# Mutating a minibinder against nucleoside diphosphate kinase regulator

Target, nucleoside diphosphate kinase regulator: METRTIYITEFDKKRLIQLIESHREMSNKKDHLSELENELLRAEIVSPKNVPPDVITMNSKVRIREVNSEKDIICELVFPNDADISKNKISILAPVGTALIGFKVGDIIEWNVPAGLKRFEVLEILYQPEAAGDFHL

Starting minibinder, 69 residues: GREEILRRFREVFDKYGSALADVYREIVEKALEENRDEAEEAIEYMKLYSDYDKFWYNFAEQLMEVLRS

Backbone model:
Amino acid sequence: METRTIYITEFDKKRLIQLIESHREMSNKKDHLSELENELLRAEIVSPKNVPPDVITMNSKVRIREVNSEKDIICELVFPNDADISKNKISILAPVGTALIGFKVGDIIEWNVPAGLKRFEVLEILYQPEAAGDFHL
Amino acid sequence: GREEILRRFREVFDKYGSALADVYREIVEKALEENRDEAEEAIEYMKLYSDYDKFWYNFAEQLMEVLRS
């Protein structure tokens, strides 16, 4: 896998590290959580006021599209307690959620699934809390 | 058989009409084309996706019940 610089706000990093630590003791499903932790350690850390507006942050609403599909998916990247797949609210702890954080418009997200590899393009950020001044999200 | 399992899977998936659920339907159905063990692994993979999403968890359990019947 090629290394890309992801951006993450210091606020998101603090909450995500705490979240990962709390879940590592409860689960032996650690391949993708280890990947998320590694991404956070490599990330370029920015203040919420300086994060580029085309970057996926926690609670962002994004439009993505699978490379082999003509259908868009509009989803939100949320903390676990807010997850609801019927409304396309994706937990950051789920594998697709860990693959999204910190990437930007134009990026191709690669996500290993049983029986294959899924590739999604980030098409648009419909809502980024930081860009809207919602720094408490 | 496999064909009956696929039909029953679709009945379950039709209850959860979201675009993301459709992606997972493709993953699970593709895995079943290989064998039942692959399908079970794919359904367990769904649970990793939404550990705290009770609708998704119940959805995955329904698929597992179908697979094991």
């Amino acid at each position: 896998m090629e290394t890309r610089t992801i951006y993450i706000t210091e606020f998101d990093k603090k909450r995500l590290i705490q979240l990962i630590e709390s879940h590592r003791e409860m689960s032996n499903k650690k391949d993708h959580l280890s990947e998320l932790e590694n991404e956070l350690l490599r990330a370029e850390i920015v203040s919420p006021k300086n994060v580029p507006p085309d970057v996926i942050t926690m609670n962002s609403k994004v439009r993505i599209r699978e490379v082999n599909s003509e259908k868009d998916i509009i989803c939100e990247l949320v903390f676990p307690n807010d997850a609801d797949i019927s409304k396309n609210k994706i937990s950051i702890l789920a594998p697709v959620g860990t693959a999204l954080i910190g990437f930007k418009v134009g990026d191709i997200i690669e996500w290993n699934v049983p029986a294959g590899l899924k590739r999604f393009e980030v098409l648009e950020i419909l809502y980024q809390p930081e860009a809207a001044g919602d720094f408490h999200l | 058989g496999r064909e009956e399992i696929l039909r029953r899977f679709r009945e379950v998936f039709d209850k959860y009409g979201s675009a993301l659920a459709d992606v997972y339907r493709e993953i699970v159905e593709k895995a079943l084309e290989e064998n039942r063990d692959e399908a079970e692994e794919a359904i367990e993979y769904m649970k990793l996706y939404s550990d705290y999403d009770k609708f998704w968890y119940n959805f995955a359990e329904q698929l597992m019940e179908v697979l094991r019947s």

The site had two neighboring patches. A target loop spanning Ala83 to Asn88, with Ile85 at its center, met binder Ser18, Leu20, Asp53 and Trp56. A largely hydrophobic surface of target Pro95, Trp111, Val113 and Pro114, edged by Lys118, met binder helices 2 and 3.

All structures and outcomes here were computed, not measured. Each mutant was built on the current lead, meaning the best design up to that point, and compared with it.

## E26Y+Y45M

Predicted binding under E26Y+Y45M was severely impaired. Binder Glu26 had formed a salt bridge with target Lys118. Binder Tyr45 had lain against target Pro95, Trp111, Val113 and Pro114, hydrogen bonding to Trp111 and the Asn112 backbone. The mutations removed both the charge and the phenol ring, so either could have been responsible. The mutant could not be placed reliably on the target.

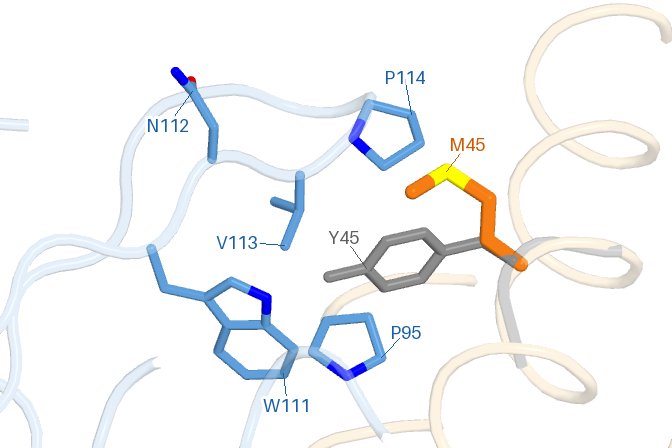
Y45M beside target Pro95, Trp111 and Pro114, with the old side chain gray, the new one orange and target residues blue. Throughout, dashed lines are the polar contacts of just the one model drawn; the discussion ignores those that don't recur across predictions.

## L20Q+Y52Q

Relative to the current lead, L20Q+Y52Q sharply reduced modelled binding and left no trustworthy complex. Binder Leu20 had nestled against target Ile85 and Ile90, while binder Tyr52 had touched Pro80 and hydrogen bonded to His23. Polar glutamine plausibly suited the two isoleucines poorly, though that cost could not be separated from the loss of the tyrosine.

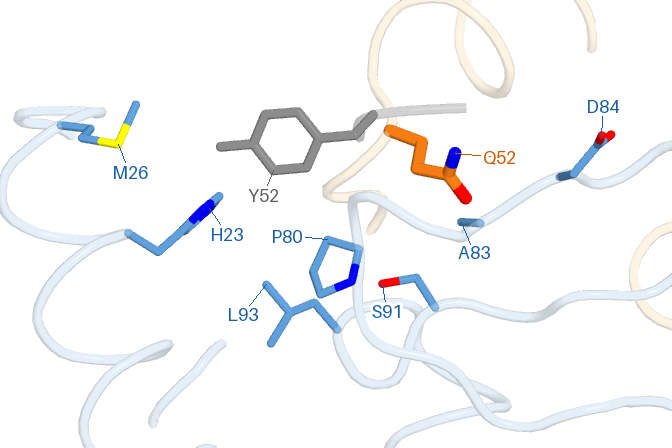
Y52Q with target His23, Pro80 and nearby residues.

## V23A+Y52M

V23A+Y52M was predicted to be a worse binder. Binder Val23 had rested on target Trp111 and Lys118, and alanine offered less surface to cover them. Methionine could not reproduce the hydrogen bond from binder Tyr52 to target His23. Either loss might have mattered, and the new binding geometry was uncertain.

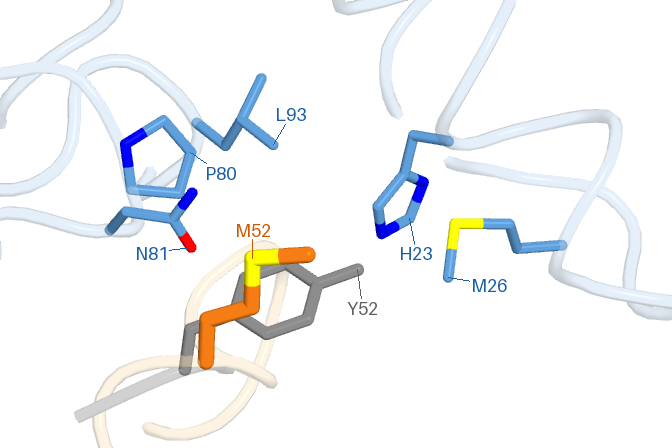
Y52M with target His23, Met26, Pro80, Asn81 and Leu93.

## L48E

In the L48E mutant, the binder's computed hold on the target was about the same. Leu48 had leaned on target Pro95, whereas Glu48 made a hydrogen bond through its backbone to target Lys30. Nearby, binder Tyr49 traded target Ile90 for His32, and binder Tyr45 lost its packing against Trp111. The leucine appeared dispensable, but the starting design remained the lead.

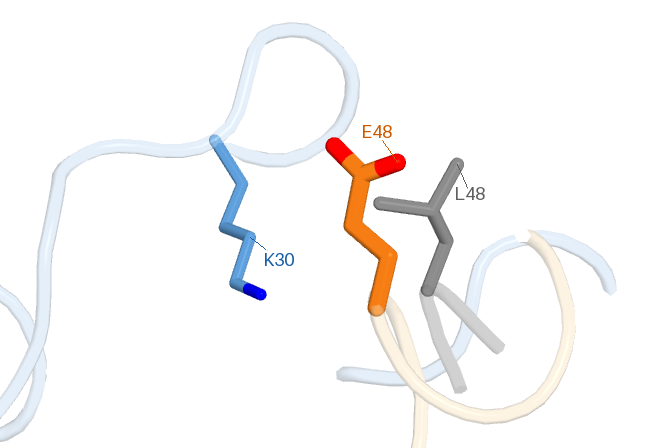
L48E and target Lys30, with the old binder laid onto the new pose.

## E26K

Binding under E26K was predicted to be impaired. Binder Glu26 had sat near target Glu66, a like charge, while pairing with target Lys118. No reliable pose emerged, but the result suggested that replacing the salt bridge with a repulsion cost more than relief near Glu66 could repay.

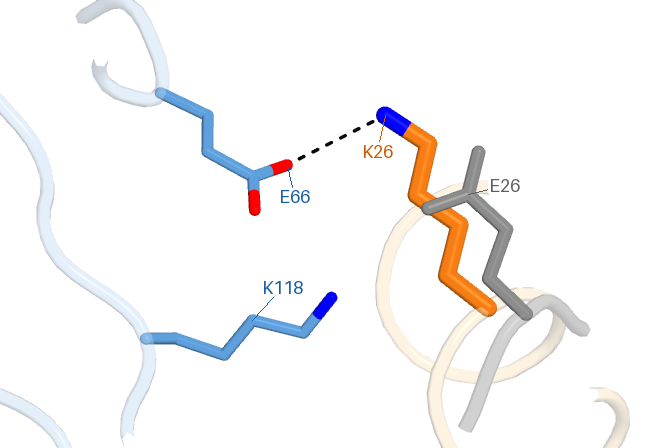
E26K with target Glu66 and Lys118.

## I27H+L48Q

What I27H+L48Q did to expected binding was reduce it drastically, with no dependable pose to inspect. Binder Ile27 had fitted against target Trp111, Val113 and Lys118, and binder Leu48 against Pro95. Since position 48 had tolerated glutamate, the more polar histidine at 27 was the likelier problem, although neither mutation was tested alone.

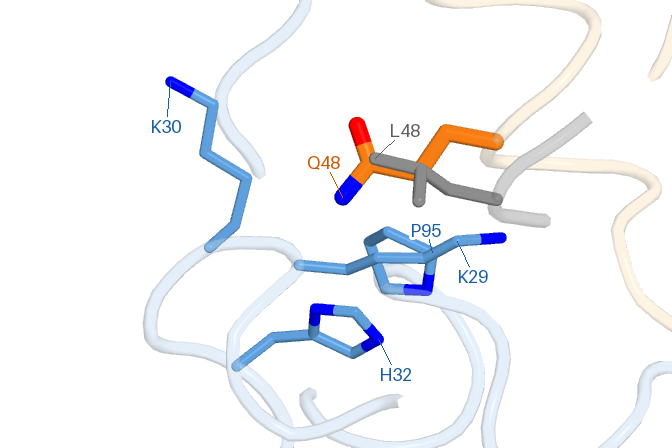
L48Q with target Lys29, Lys30, His32 and Pro95.

## E38M

E38M came out as probably a better binder in the prediction. Glu38, on binder helix 3, had made no consistent contact, whereas Met38 reached target Pro114 and Ala115. A flexible nonpolar side chain suited those small hydrophobic residues and likely extended the covered surface. This mutant became the current lead.

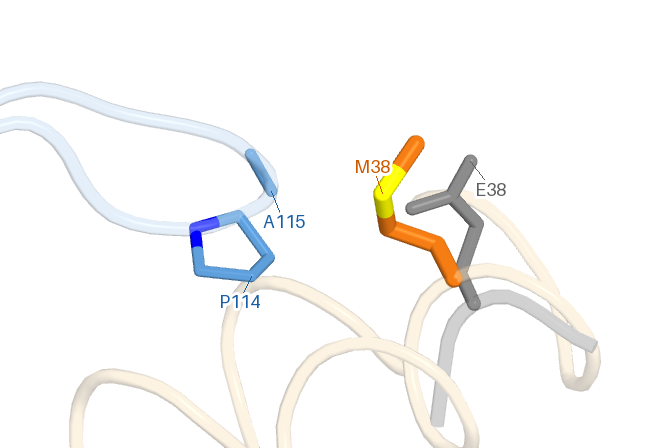
E38M with target Pro114 and Ala115.

## F55N

With F55N, the binder's modelled hold was stronger. Neither phenylalanine nor asparagine at this helix 4 position touched the target consistently. Elsewhere, binder Tyr49 picked up target Lys30, and binder Ser18 lost a hydrogen bond to target Asn88. These contacts did not explain the gain. The current lead now carried E38M+F55N.

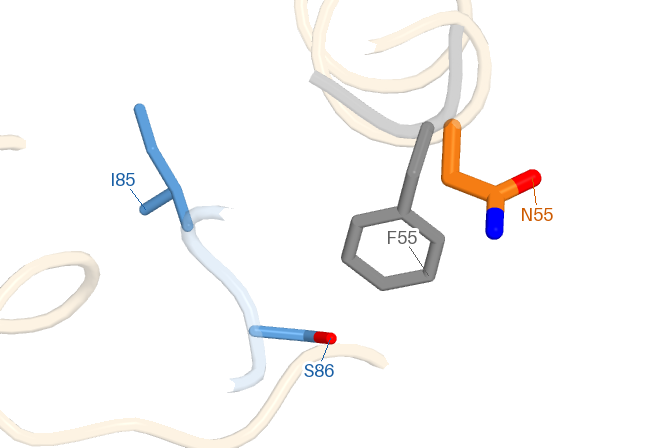
F55N with target Ile85 and Ser86.

## I27E+A42V

Computed binding under I27E+A42V was greatly impaired. Binder Ile27 had contacted target Val113 and Lys118; Glu27 gained a salt bridge to Lys118 but let go of Val113. Binder Val42 met target Pro114, as alanine had. A charge beside the hydrophobic patch may have been costly, as may a branched valine in helix 3. The new salt bridge did not rescue the pair.

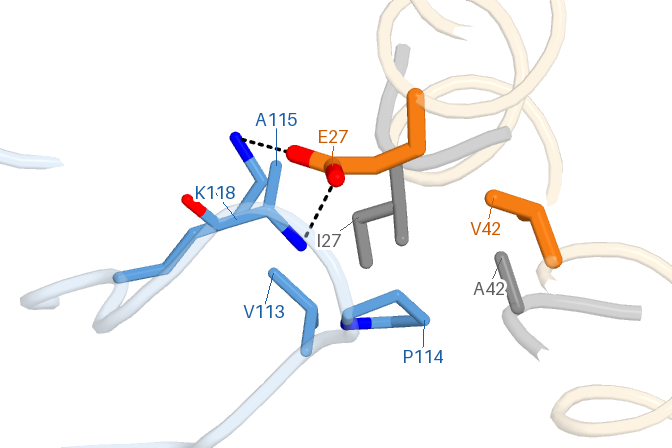
I27E+A42V with target Val113, Pro114, Ala115 and Lys118.

## F59M

F59M did essentially nothing to predicted binding. Neither side chain at this helix 4 position held a steady target contact. Binder Tyr16 slipped away from target Ile85 and Ser86, and binder Tyr49 from target Lys30, apparently at little cost. The current lead stayed as it was.

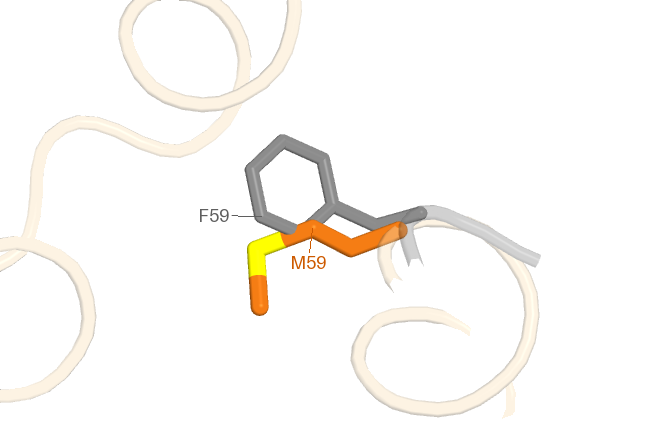
F59M, with no target residue close enough to be drawn.

## D53M

D53M was expected to be a far worse binder. Asp53, in a binder loop, had contacted target Ala83 and Asp84 and hydrogen bonded to the Ile85 backbone. Methionine removed the like-charge pairing with Asp84, but also the carboxylate that accepted the hydrogen bond. That bond seemed the more important, although the mutant's placement was too uncertain to check.

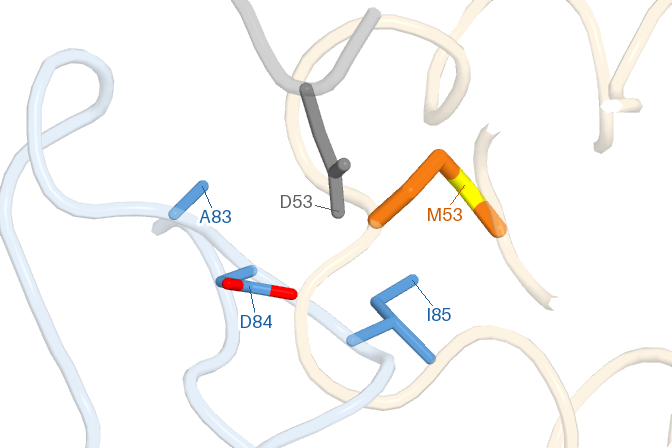
D53M laid onto the earlier design's pose, with target Ala83, Asp84 and Ile85.

## K30A

In the K30A mutant, the predicted hold on the target was effectively unchanged. Binder Lys30 had only grazed target Ala115, and alanine did likewise. The long charged side chain on helix 2 appeared to contribute little, and the mutation was not kept.

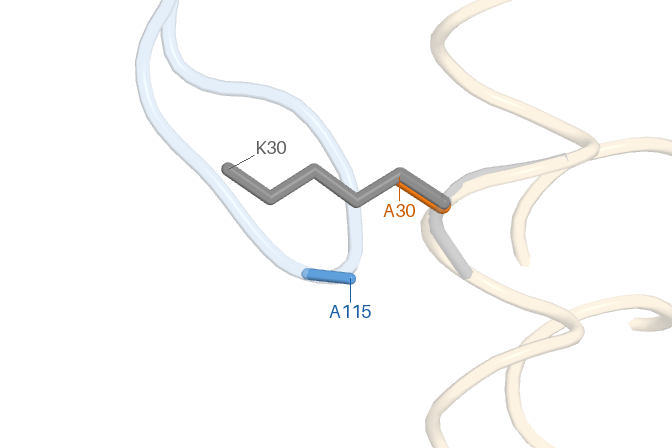
K30A with target Ala115.

## E34Q

Modelled binding under E34Q was preserved. Binder Glu34 had just brushed target Ala115, and Gln34 settled against it. Binder Ser18 and Leu20 also gained contacts with target Asn88, while binder Tyr16 lost Ile85. These exchanges brought no clear benefit, so the lead did not change.

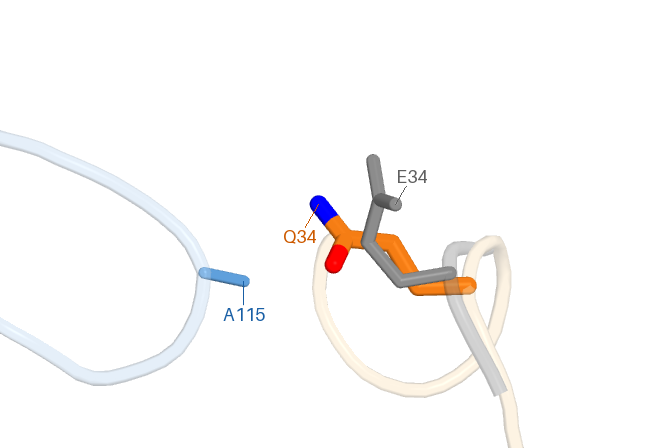
E34Q with target Ala115.

## A19H

Compared with the current lead, A19H reduced predicted binding. Binder Ala19 had sat against target Ile73. His19 kept that contact and added a hydrogen bond to the target Asp72 backbone, so the local contacts did not explain the decline. Perhaps accommodating and desolvating the larger ring cost more than the bond returned.

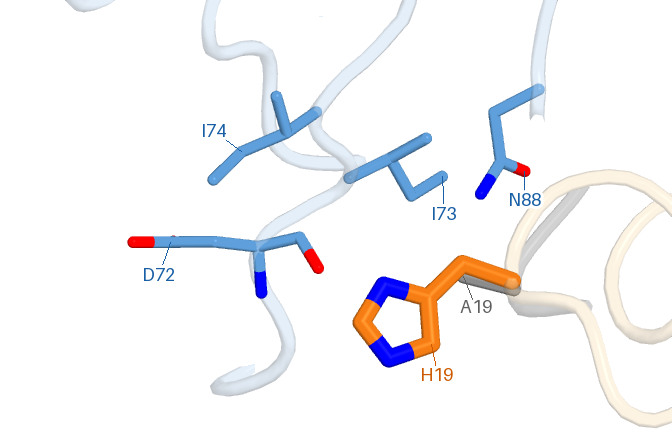
A19H with target Asp72, Ile73, Ile74 and Asn88.

## G17H+D53L

G17H+D53L was computed to be a much poorer binder and gave no credible pose. Binder Gly17 had made only glancing contact with target Ser86, but histidine might have strained its loop. Leucine, like methionine, could not replace the hydrogen bond from binder Asp53 to the target Ile85 backbone. The two effects were not separated.

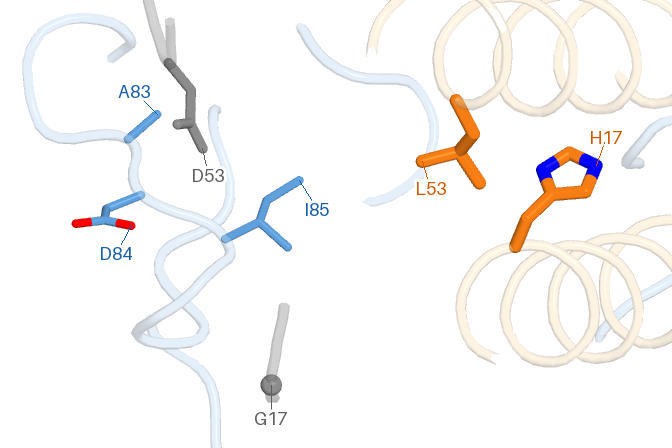
G17H+D53L laid onto the earlier design's pose, with target Ala83, Asp84 and Ile85.

## D53I

With D53I, the binder's expected hold was far weaker. Again the complex could not be modelled with confidence. Isoleucine was another nonpolar replacement for binder Asp53, reinforcing the inference that the target Ile85 backbone needed a polar partner here.

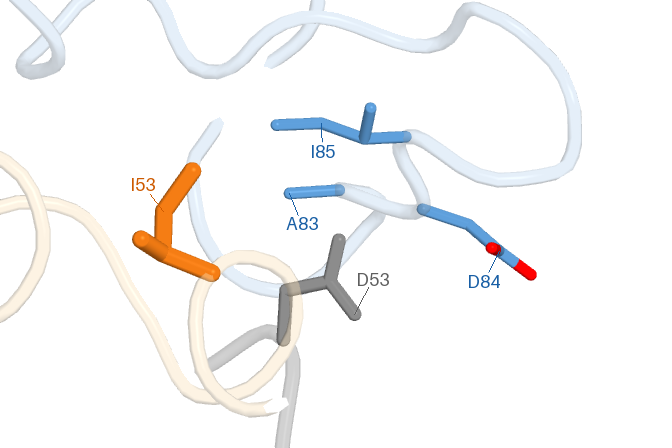
D53I laid onto the earlier design's pose, with target Ala83, Asp84 and Ile85.

## K30E+Y49W

Predicted binding suffered under K30E+Y49W. Binder Glu30 formed a salt bridge with target Lys118, where lysine had only skimmed Ala115. Binder Tyr49 had lain against target Lys30, His32, Leu33 and Leu93, whereas Trp49 moved to Ala94, Pro95 and Trp111. Binder Tyr52 and Asp53 also lost packing contacts. The larger ring may have disturbed their loop, but an effect of Glu30 could not be excluded.

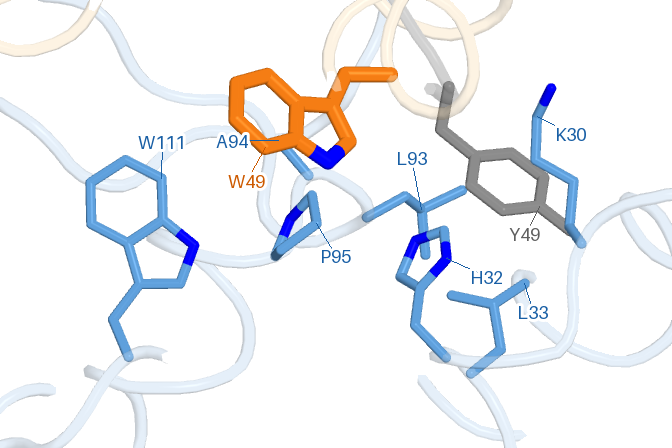
Y49W with target Lys30, His32, Leu33, Leu93, Ala94, Pro95 and Trp111.

## W56K+F59M

W56K+F59M improved modelled binding by a wide margin and became the current lead. Binder Lys56 lay against target Ile85, as tryptophan had, and Met59 now lightly touched it. Binder Asn55 gained a hydrogen bond to target Asp84, binder Tyr24 reached Ile85, and binder Leu20 packed against Asn88, while binder Tyr16 lost Ile85 and Ser86.

F59M alone had been neutral on the same background, which pointed to W56K, either by itself or together with Met59. A slimmer side chain may have let the binder close around Ile85, and its positive charge may have suited the neighborhood of target Asp84, although no salt bridge appeared there.

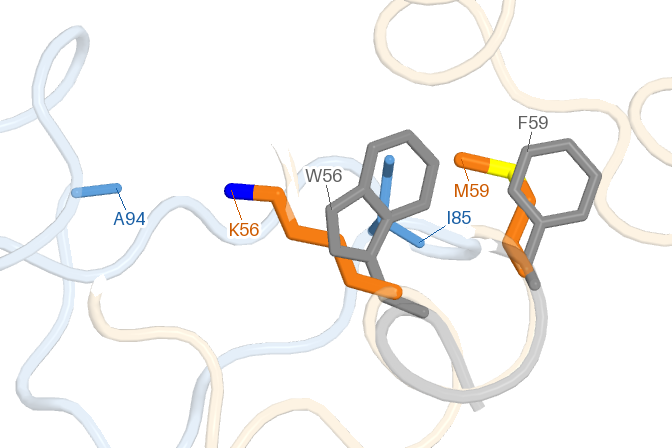
W56K+F59M with target Ile85 and Ala94.

## The resulting design

The best design carried E38M+F55N+W56K+F59M. It had a confidently modelled interface and was predicted to bind far better than the start.

Final sequence: GREEILRRFREVFDKYGSALADVYREIVEKALEENRDMAEEAIEYMKLYSDYDKNKYNMAEQLMEVLRS

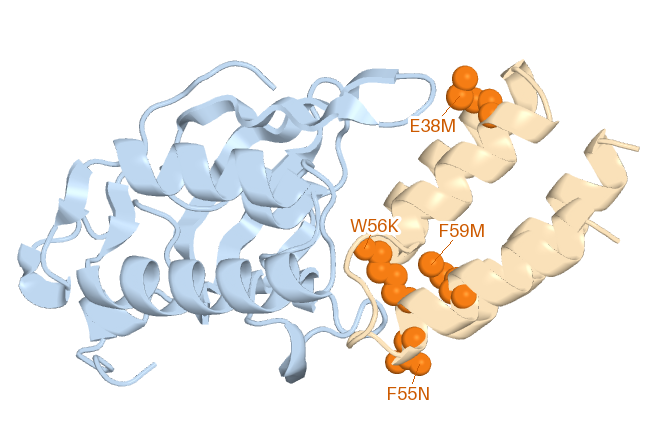
The whole final complex, with the target pale blue, the binder pale orange and side chains that differ from the start as orange spheres.

## What this target wants from a binder

Around target Ile85, the predictions favored nonpolar packing combined with polar partners for the loop. Binder Leu20, Ala21, Tyr24 and Lys56 surrounded the isoleucine, Ser18 and Asp53 bonded to its backbone, and Asn55 bonded to target Asp84 and Ser86. Aspartate at 53 had the clearest support from single mutations. On helix 4, the set of Asn55, Lys56 and Met59 was preferred to the original aromatics.

Across target Trp111 to Ala115, the favored design offered hydrophobic cover from binder Val23, Ile27, Met38 and Tyr45, with acidic Glu26 facing target Lys118. Positions 26 and 38 were tested individually, while the case for Leu20, Val23, Ile27, Tyr45 and Tyr52 rested on contacts and paired mutations. Binder positions 30, 34 and 48 each tolerated a substitution.

The predictions argued against nonpolar residues at binder position 53, lysine at 26 and histidine at 19, and more tentatively against polar residues at 27 and tryptophan at 49. An added hydrogen bond or salt bridge was no guarantee of better predicted binding.